Refining a minibinder on the TrkA-N domain of a haloarchaeal protein

A single phenylalanine near the start of the target chain is the most distinctive feature of this site: an aromatic side chain that the binder surrounds with small greasy residues. The target is a TrkA-N domain-containing protein from Halobacteria, and the sequence shown may be only one domain of it. Domains of this family are known for binding nucleotides such as NAD. Everything said here about structure and binding comes from computation, not from laboratory measurement.

Target sequence: MWSRGTFQSPQPPDVRFDTRSILVVTGGESELDRLKAMTLSEGRHRRGDVIIAGMGVVGREVSTALSNAGFEYTTVDLVENSTTDGVGNATERQVLRVAGITDAGTMVLALPDDTATISATFAIRELNPRIEIIARANERENVSKVYRAGADYVLSIAAVSGRMLASIVLDEEILSPDTQLKLV
Starting binder, 67 residues: GERYPLKLRPEDVTPEGEVFFNIPADIDPSDLSFAVLDADGNPIPIEVEPVYKNPDYTRLRIAPRPN

A model of the two together, with the target as the first chain:
């Protein structure tokens, strides 16, 4: 590759971003001021109702946490049960409209099927371009796809679970139930 | 130009080592310059690609450049 005898490898170095990396954005003052204003507001939920799609184990944990925090929400699942407000497929526009997607501030996609999550994200963005979408992904390779579909936050179940389990092994303070509650 | 450094959190980086970053929709990405520095302050070669746009923002994918 280099003709001057610098380092060459049969494969490229494995360079990845991590928590010690710094993203630097350079631009005009007015552009950066607007970017800073957007960044400071990022992660804040818009006012409006919360919709939870998928009421399996993950969805029920989300609903419990929101209930404990005094938040109201609408639930959607394929299967009718005591926790389901709307029965239907969250990838279908009619189901989303009945659940209140047009006026909702936040959509939580807790679906077990990553293909369904990607499809739902596309449909939700068509119906409400400004809604905050927080999505579950089961397979690591699907995280990028869900982001490309328009989700604002995508959480890999495997990555999150793995970090939590490792934290318990490595950090005695995290083993405390009180410490675990403060992480949320 | 002005510089705006952002520290990356674990949740900001996908398992594939990417960052998805939003800029205001009316700002042309070509009017900004992006760099990612490692822990030693050295630039990591990157690629930047717009992947989603709505009336409020353009979402950029920022990733280490493959060889």

The phenylalanine is the target's F17. In the starting model, the binder's V13, V19, V36, I44, I46, I62 and P64 all packed against it. Next to it ran a target strand, I22 to G27, whose backbone paired with two binder strands: strand 1 (through E2, Y4, L6 and L8) and strand 3 (through S33, A35 and L37). Around this greasy center lay charged pairs: the binder's D26 with the target's R34, E49 with R148, D56 with R130, and R59 with D152.

Each mutant below was built on the template, meaning the best design so far. A substitution entered the template only if the mutant was predicted to bind better; otherwise the template stayed as it was.

1. The first mutant carried Y4V, in the binder's strand 1. It was predicted to bind the target no differently, so the template was unchanged. Y4 had paired through its backbone with the target's V25 and packed on L32, L35 and K36. V4 kept the pairing and the contacts with L32 and K36, but lost L35. Valine is smaller than tyrosine, which probably explains the lost contact; the surviving backbone pairing may explain why so little changed.

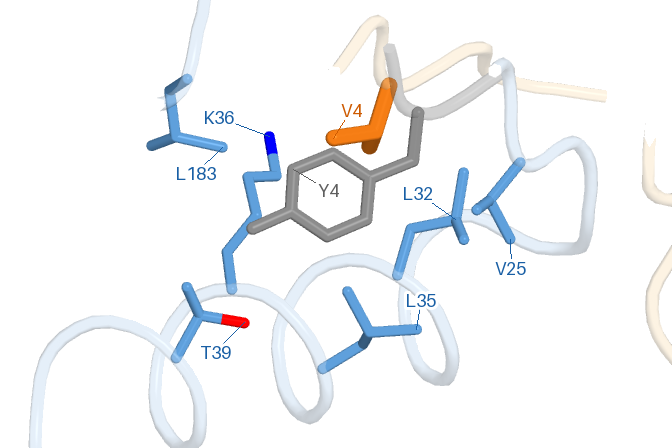
Close-up of Y4V, with the old side chain in gray, the new one in orange and the target's V25, L32, L35, K36, T39 and L183 in blue. Here and below, any dashes link polar atoms that lie close in one sampled model; some don't hold up in repeat predictions, and the text doesn't count them.

2. The next mutant carried E16L, in the loop after strand 1. The substitution likely favored complex formation, according to the prediction, and it joined the template. E16 had made a backbone hydrogen bond to the target's R16; L16 only grazed R16 and S144. The larger change was elsewhere. Strand 1 slid along the target strand, so that L6 now paired with V25 instead of L23, and L8 with L23 instead of S21. The binder's R3 gained a side-chain hydrogen bond to the backbone of T26. The contacts do not show why leucine at position 16 would bring on this shift.

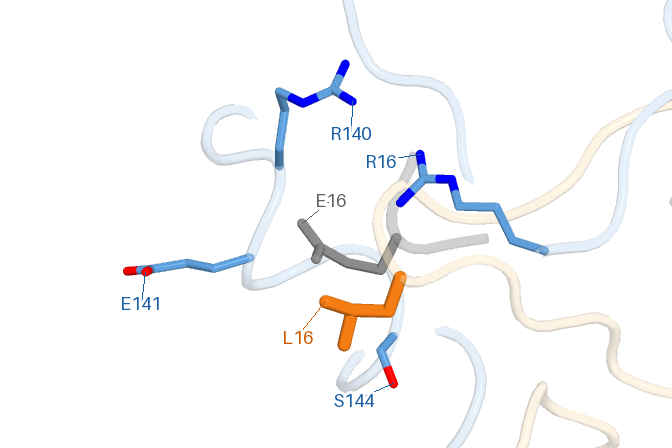
Close-up of E16L, with the target's R16, R140, E141 and S144.

3. This mutant carried L6P, in the middle of strand 1. Under the substitution, predicted affinity for the target went down. In the template, L6 paired with the target's V25 and packed on L32, L35, K36 and L183. P6 held no steady contact with the target, and R3 lost its contacts with T26 and G27. Proline fits poorly into paired strands, which is the likely reason for the loss.

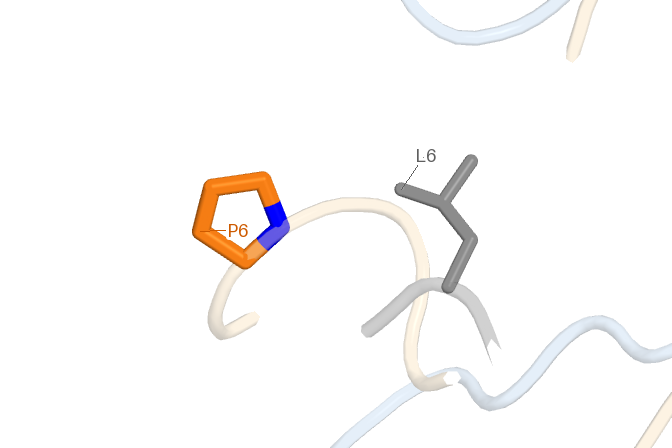
Close-up of L6P, with the old binder laid onto the new pose and no target residue close enough to be drawn.

4. Here two substitutions came together: E11W, in the loop after strand 1, and N22Y, in strand 2. Taken as a pair, they appeared in the prediction to disfavor binding. E11 had paired through its backbone with the target's Q180 and packed on K182, while W11 had no steady contact. N22 had hydrogen-bonded to E42; Y22 did so to D152 instead. The pose also shifted, with E2 again pairing with G27 and R3 losing T26. The two effects cannot be separated, though the new bond from Y22 evidently did not make up for the rest.

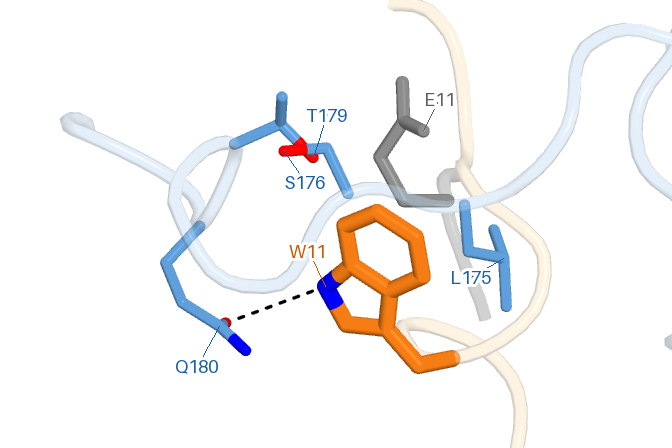
Close-up of E11W, with the old binder laid onto the new pose and the target's L175, S176, T179 and Q180.

5. This mutant carried N54D, in strand 4. Relative to the template, it was predicted to weaken the association with the target. Both N54 and D54 packed on the target's P129, so the direct contact hardly changed. Farther away, the binder's Y57 lost a hydrogen bond to R125, and R59 lost one to the backbone of Y147. Aspartate adds a negative charge, and it formed no salt bridge here, which may be part of the cost.

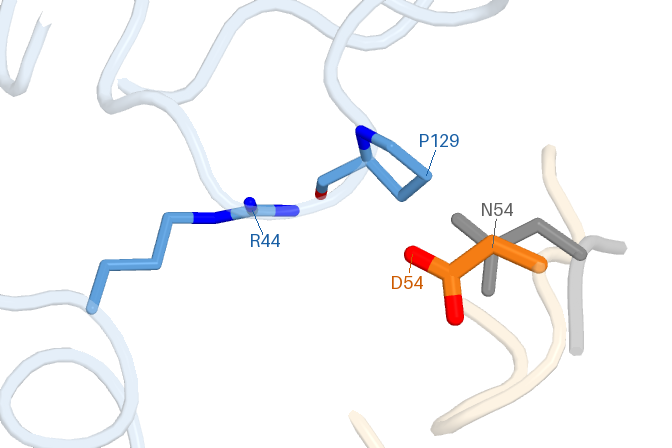
Close-up of N54D, with the target's R44 and P129.

6. Two substitutions were combined again: F20Y, in strand 2, and D56Q, in the loop between strands 4 and 5. The mutant was predicted to bind the target worse. Y20 still packed on the target's Y147 and R148, but the backbone hydrogen bond from position 20 to Q180 was gone. Q56 still packed on R130, but without the salt bridge that D56 had made. Glutamine is uncharged, so that loss is expected chemistry; how much each substitution contributed remains open.

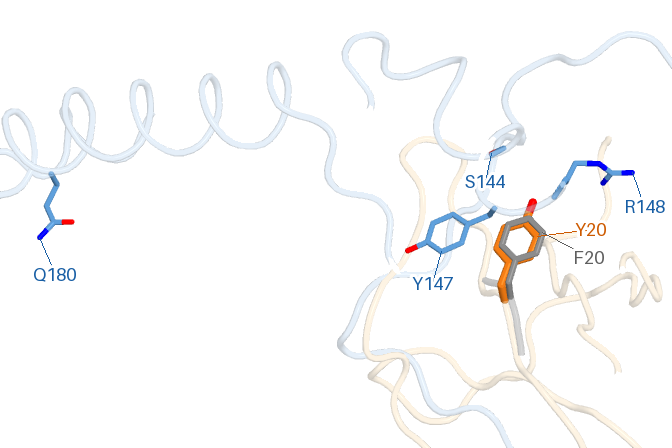
Close-up of F20Y, with the target's S144, Y147, R148 and Q180.

7. This mutant carried E2R, near the binder's first residue. The substitution likely disfavored complex formation, by the same kind of prediction. On paper, R2 looked well placed: it formed a salt bridge with the target's E29, where E2 had touched the target only lightly. But R2 also sat near the like-charged K36, strand 1 slid back so that Y4 paired with V25, and R3 lost T26 and G27. The new salt bridge probably did not repay those losses.

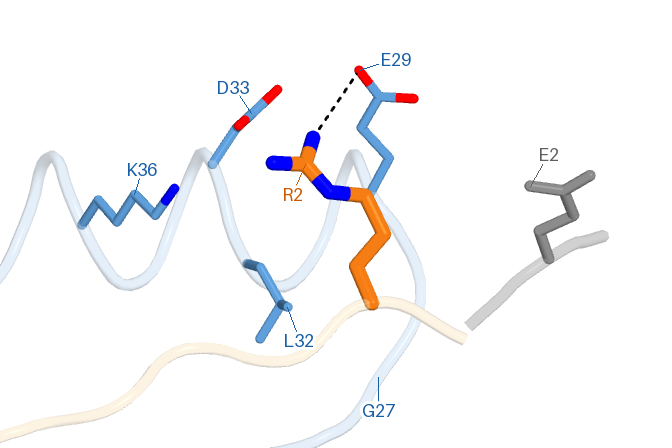
Close-up of E2R, with the old binder laid onto the new pose and the target's G27, E29, L32, D33 and K36.

8. This mutant carried I62N, in strand 5. Under the substitution, predicted affinity for the target went down by a large margin. I62 had packed on the target's F17 and L23, in the greasy heart of the interface. N62 could not be placed reliably by the model, so its contacts are unknown. A polar amide is a poor match for two greasy neighbors, and this is the likely reason.

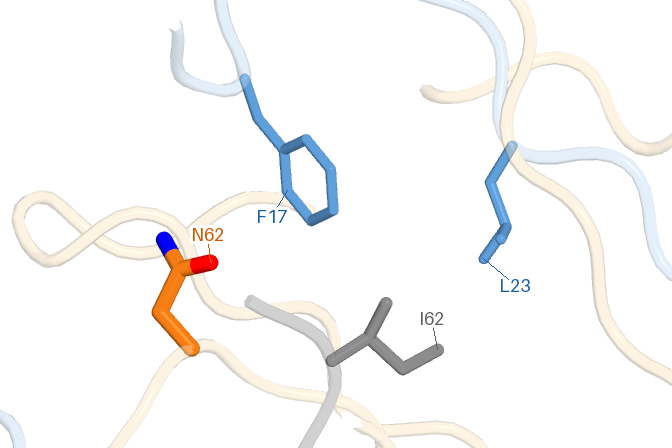
Close-up of I62N, with the variant laid onto the earlier design's pose and the target's F17 and L23.

9. This mutant carried I27N, in the loop after strand 2. Taken on its own, the substitution appeared in the prediction to disfavor binding. Both I27 and N27 packed on the target's E31, so the local contacts do not explain the result. Elsewhere, the backbone hydrogen bonds from the binder's E18 and F20 to Q180 disappeared, while F20 and F21 gained some packing.

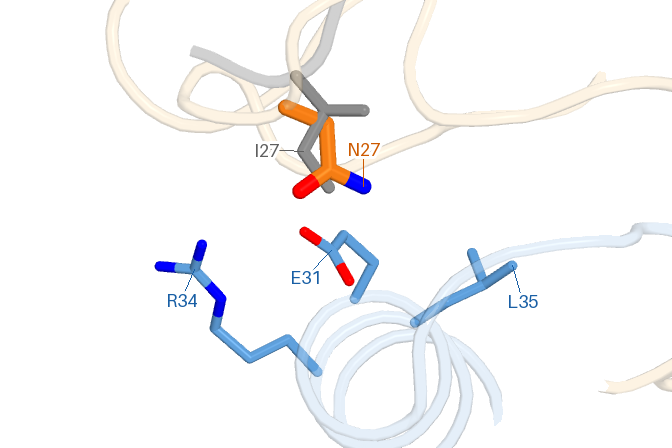
Close-up of I27N, with the target's E31, R34 and L35.

10. Two tyrosines came in together: L6Y, in strand 1, and V36Y, in strand 3. Relative to the template, the mutant was predicted to associate more weakly with the target. Yet the contacts looked richer. Y6 kept the pairing with the target's V25 and all of L6's packing, and added a hydrogen bond to T39. Y36 kept F17 and L23 and added S21 and I22. The contacts do not explain the loss, which is a useful warning that more contacts need not mean a better predicted binder.

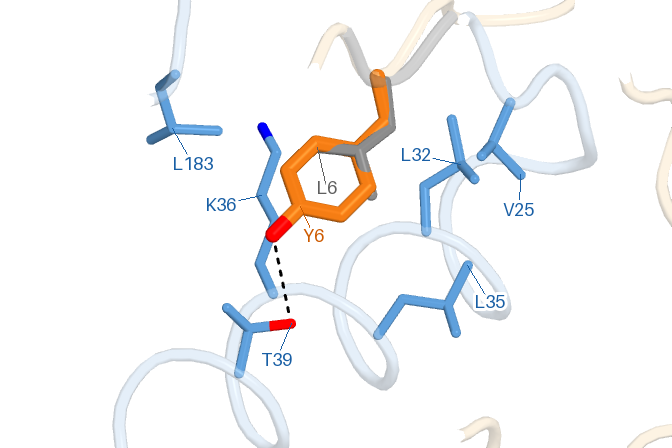
Close-up of L6Y, with the target's V25, L32, L35, K36, T39 and L183.

11. This mutant carried L8F, in strand 1. It was predicted to bind the target better, and F8 entered the template. L8 had paired with the target's L23 and packed on L23, L181, K182 and L183. F8 kept all of that and also reached V25 and T39, while the binder's D12 gained a hydrogen bond to Y153. Phenylalanine is larger than leucine and just as greasy, so the likely reason is that it covered more of this hydrophobic patch.

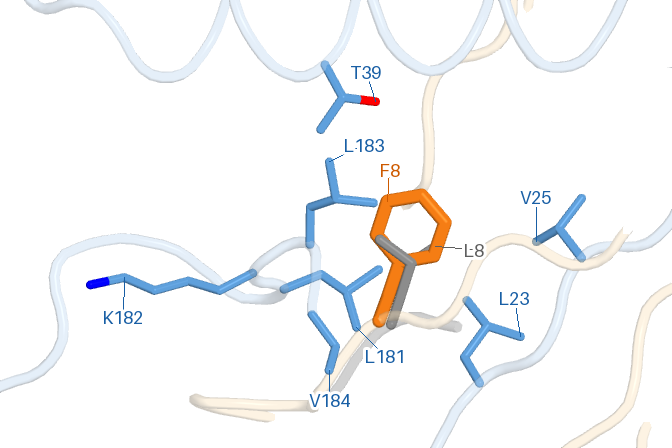
Close-up of L8F, with the target's L23, V25, T39, L181, K182, L183 and V184.

12. This mutant carried E11P, in the loop after strand 1. The substitution likely disfavored complex formation, again as a prediction. P11 packed on the target's T179, Q180 and L181, but the backbone pairing between E11 and Q180 was lost, along with the packing on K182. D12 paired with D178 instead. Proline is poorly suited to backbone pairing, which probably outweighed its extra packing.

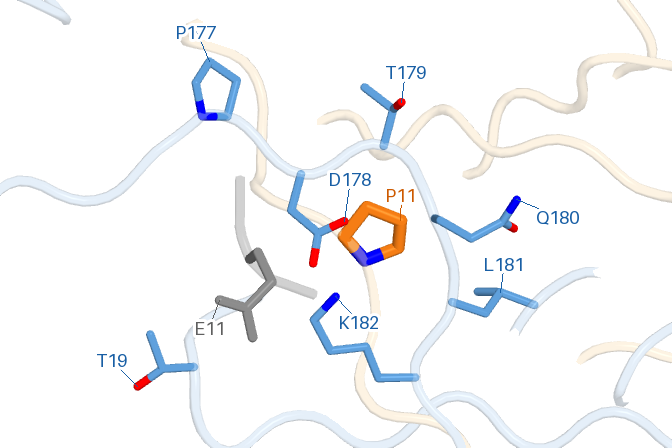
Close-up of E11P in the template with F8, with the target's T19, P177, D178, T179, Q180, L181 and K182.

13. This mutant carried P24F, in strand 2. Under the substitution, predicted affinity for the target fell sharply. P24 had packed on the target's R34, L35 and M38; F24 kept only M38. Phenylalanine is much bulkier than proline, and it probably did not fit the space that proline had filled.

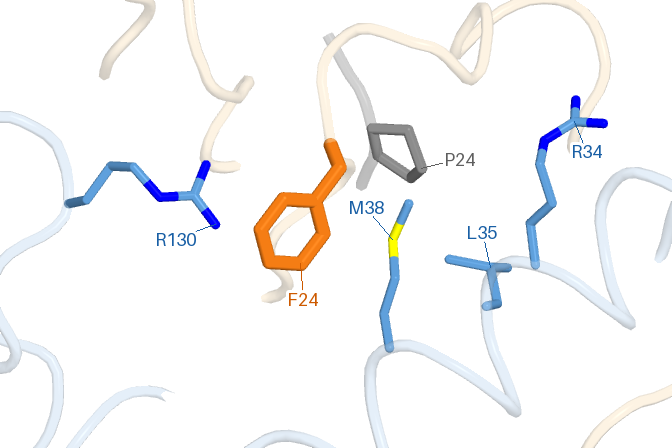
Close-up of P24F, with the target's R34, L35, M38 and R130.

14. This mutant carried K7R, in strand 1. Taken on its own, the substitution appeared in the prediction to be binding-neutral, and the template kept K7. Both residues paired with the target's V184 and packed on I22, although R7 no longer packed on V184. Lysine and arginine are both long and positively charged, which likely explains the small effect.

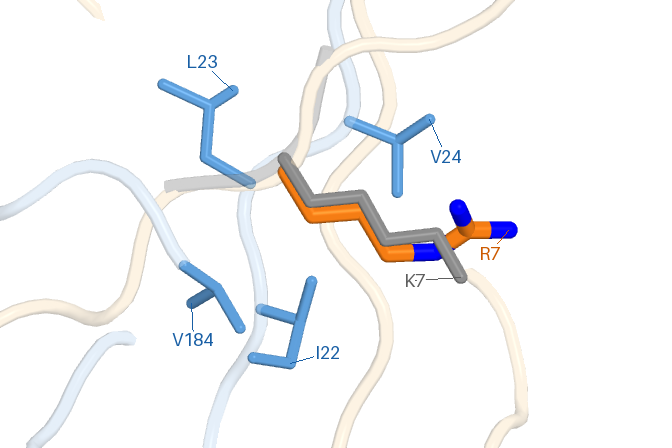
Close-up of K7R, with the target's I22, L23, V24 and V184.

15. Two substitutions were combined: F21L, in strand 2, and V51T, in strand 4. Relative to the template, the mutant was predicted to strengthen the association with the target, and both changes were carried forward. F21 had packed on the target's L23, V25, L35 and L181; L21 kept only L181. Meanwhile F8 picked up L35, and E18 gained a salt bridge with R148. V51 had barely met R148, and T51 had no steady contact. The smaller leucine may have left F8 more room, but the pair was never split, so neither substitution can claim the gain.

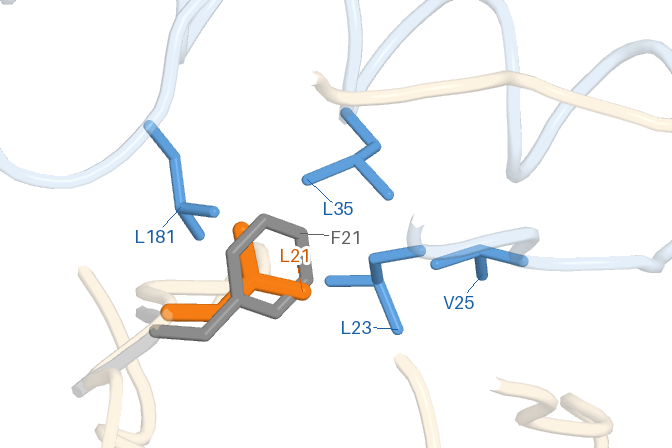
Close-up of F21L, with the target's L23, V25, L35 and L181.

16. E11P was then tried again, on the updated template. The mutant was predicted to bind the target far worse. As before, P11 packed on more target residues (D178, T179, Q180 and L181) but gave up the backbone pairing with Q180. This time D12 also lost its hydrogen bond to Y153 and its packing on P177. The same mismatch between proline and a paired backbone is the likely cause.

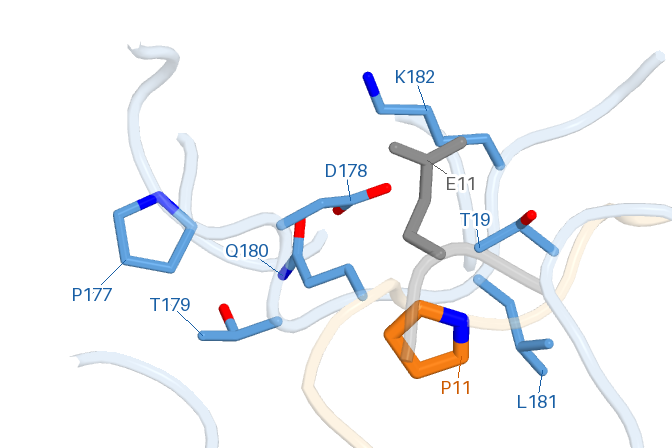
Close-up of E11P in the template with L21 and T51, with the target's T19, P177, D178, T179, Q180, L181 and K182.

17. This mutant carried D56W, in the loop between strands 4 and 5. The substitution likely disfavored complex formation, and strongly so, in the prediction. W56 still packed on the target's R130, but the salt bridge from D56 was gone. An aromatic ring can lie against arginine, yet it carries no negative charge to balance it, and that is probably what was missed.

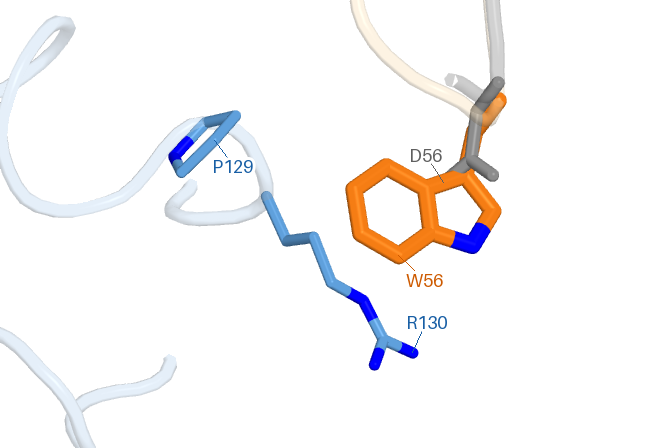
Close-up of D56W, with the target's P129 and R130.

18. Two strand 1 substitutions were combined: Y4I and F8L. Under them, predicted affinity for the target went down by a large margin. The strand slid back to its original pairing, with I4 opposite the target's V25 and L8 opposite S21. L8 lost the patch around L181 to L183 that F8 had covered, and packed on F17 instead. F8L undid a substitution that had helped on its own, so it plausibly contributed; the share due to Y4I is unknown.

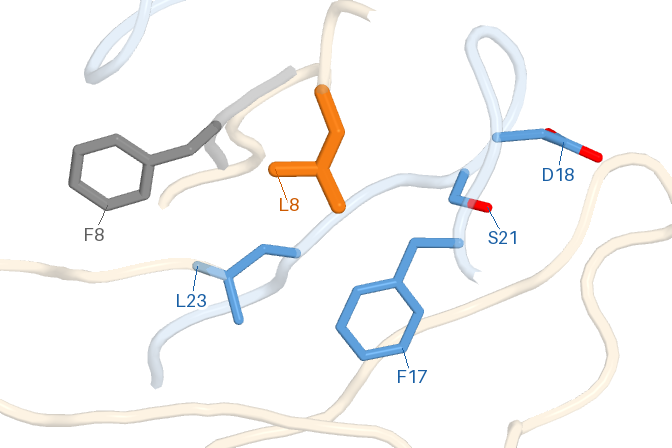
Close-up of F8L, with the old binder laid onto the new pose and the target's F17, D18, S21 and L23.

The best design overall was the mutant with F21L and V51T, which also carried E16L and L8F. It was predicted to bind far better than the starting design.

Final binder: GERYPLKFRPEDVTPLGEVFLNIPADIDPSDLSFAVLDADGNPIPIEVEPTYKNPDYTRLRIAPRPN

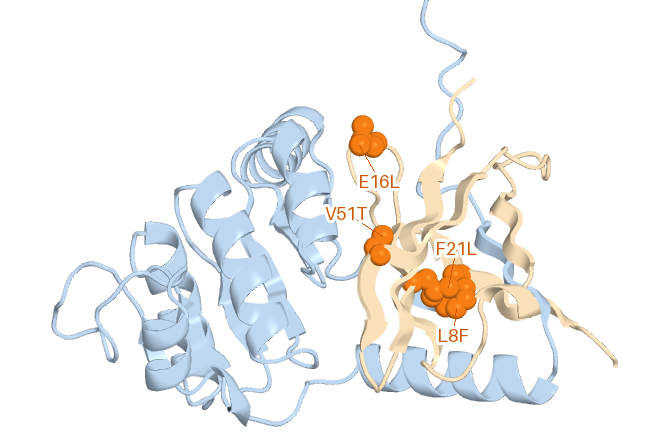
The whole final complex, with the target in pale blue, the binder in pale orange, and the side chains that differ from the start as orange spheres.

What does this target want from a binder? The predictions favor a greasy core, with V13, V19, V36, I62 and P64 of the binder around the target's F17. Position 62 should stay hydrophobic, since asparagine there was very costly.

Strand 1 carries much of the interface. The predictions favor a hydrophobic, strand-friendly residue at position 6, where proline failed, and a large aromatic at position 8, facing the target's L23, L35 and L181 to L183. Position 7 accepted either lysine or arginine. The better designs shared the shifted pairing of this strand, and several weaker mutants lost it. Position 4 tolerated valine before that shift, but it has not been tested alone since.

At the edges, position 11 needs a residue that keeps its backbone paired with the target's Q180; proline failed there twice. Position 56 favors aspartate, opposite the target's R130. Position 24 favors compact proline over phenylalanine, position 27 favors isoleucine over asparagine, and position 54 favors asparagine over aspartate. Leucine at 16 was favored, though the contacts do not say why, and leucine at 21 was favored only in company with threonine at 51.

Above all, the predictions advise against judging a substitution by its new contacts alone. A new salt bridge at position 2, and extra packing from proline at position 11, both came with a weaker predicted complex.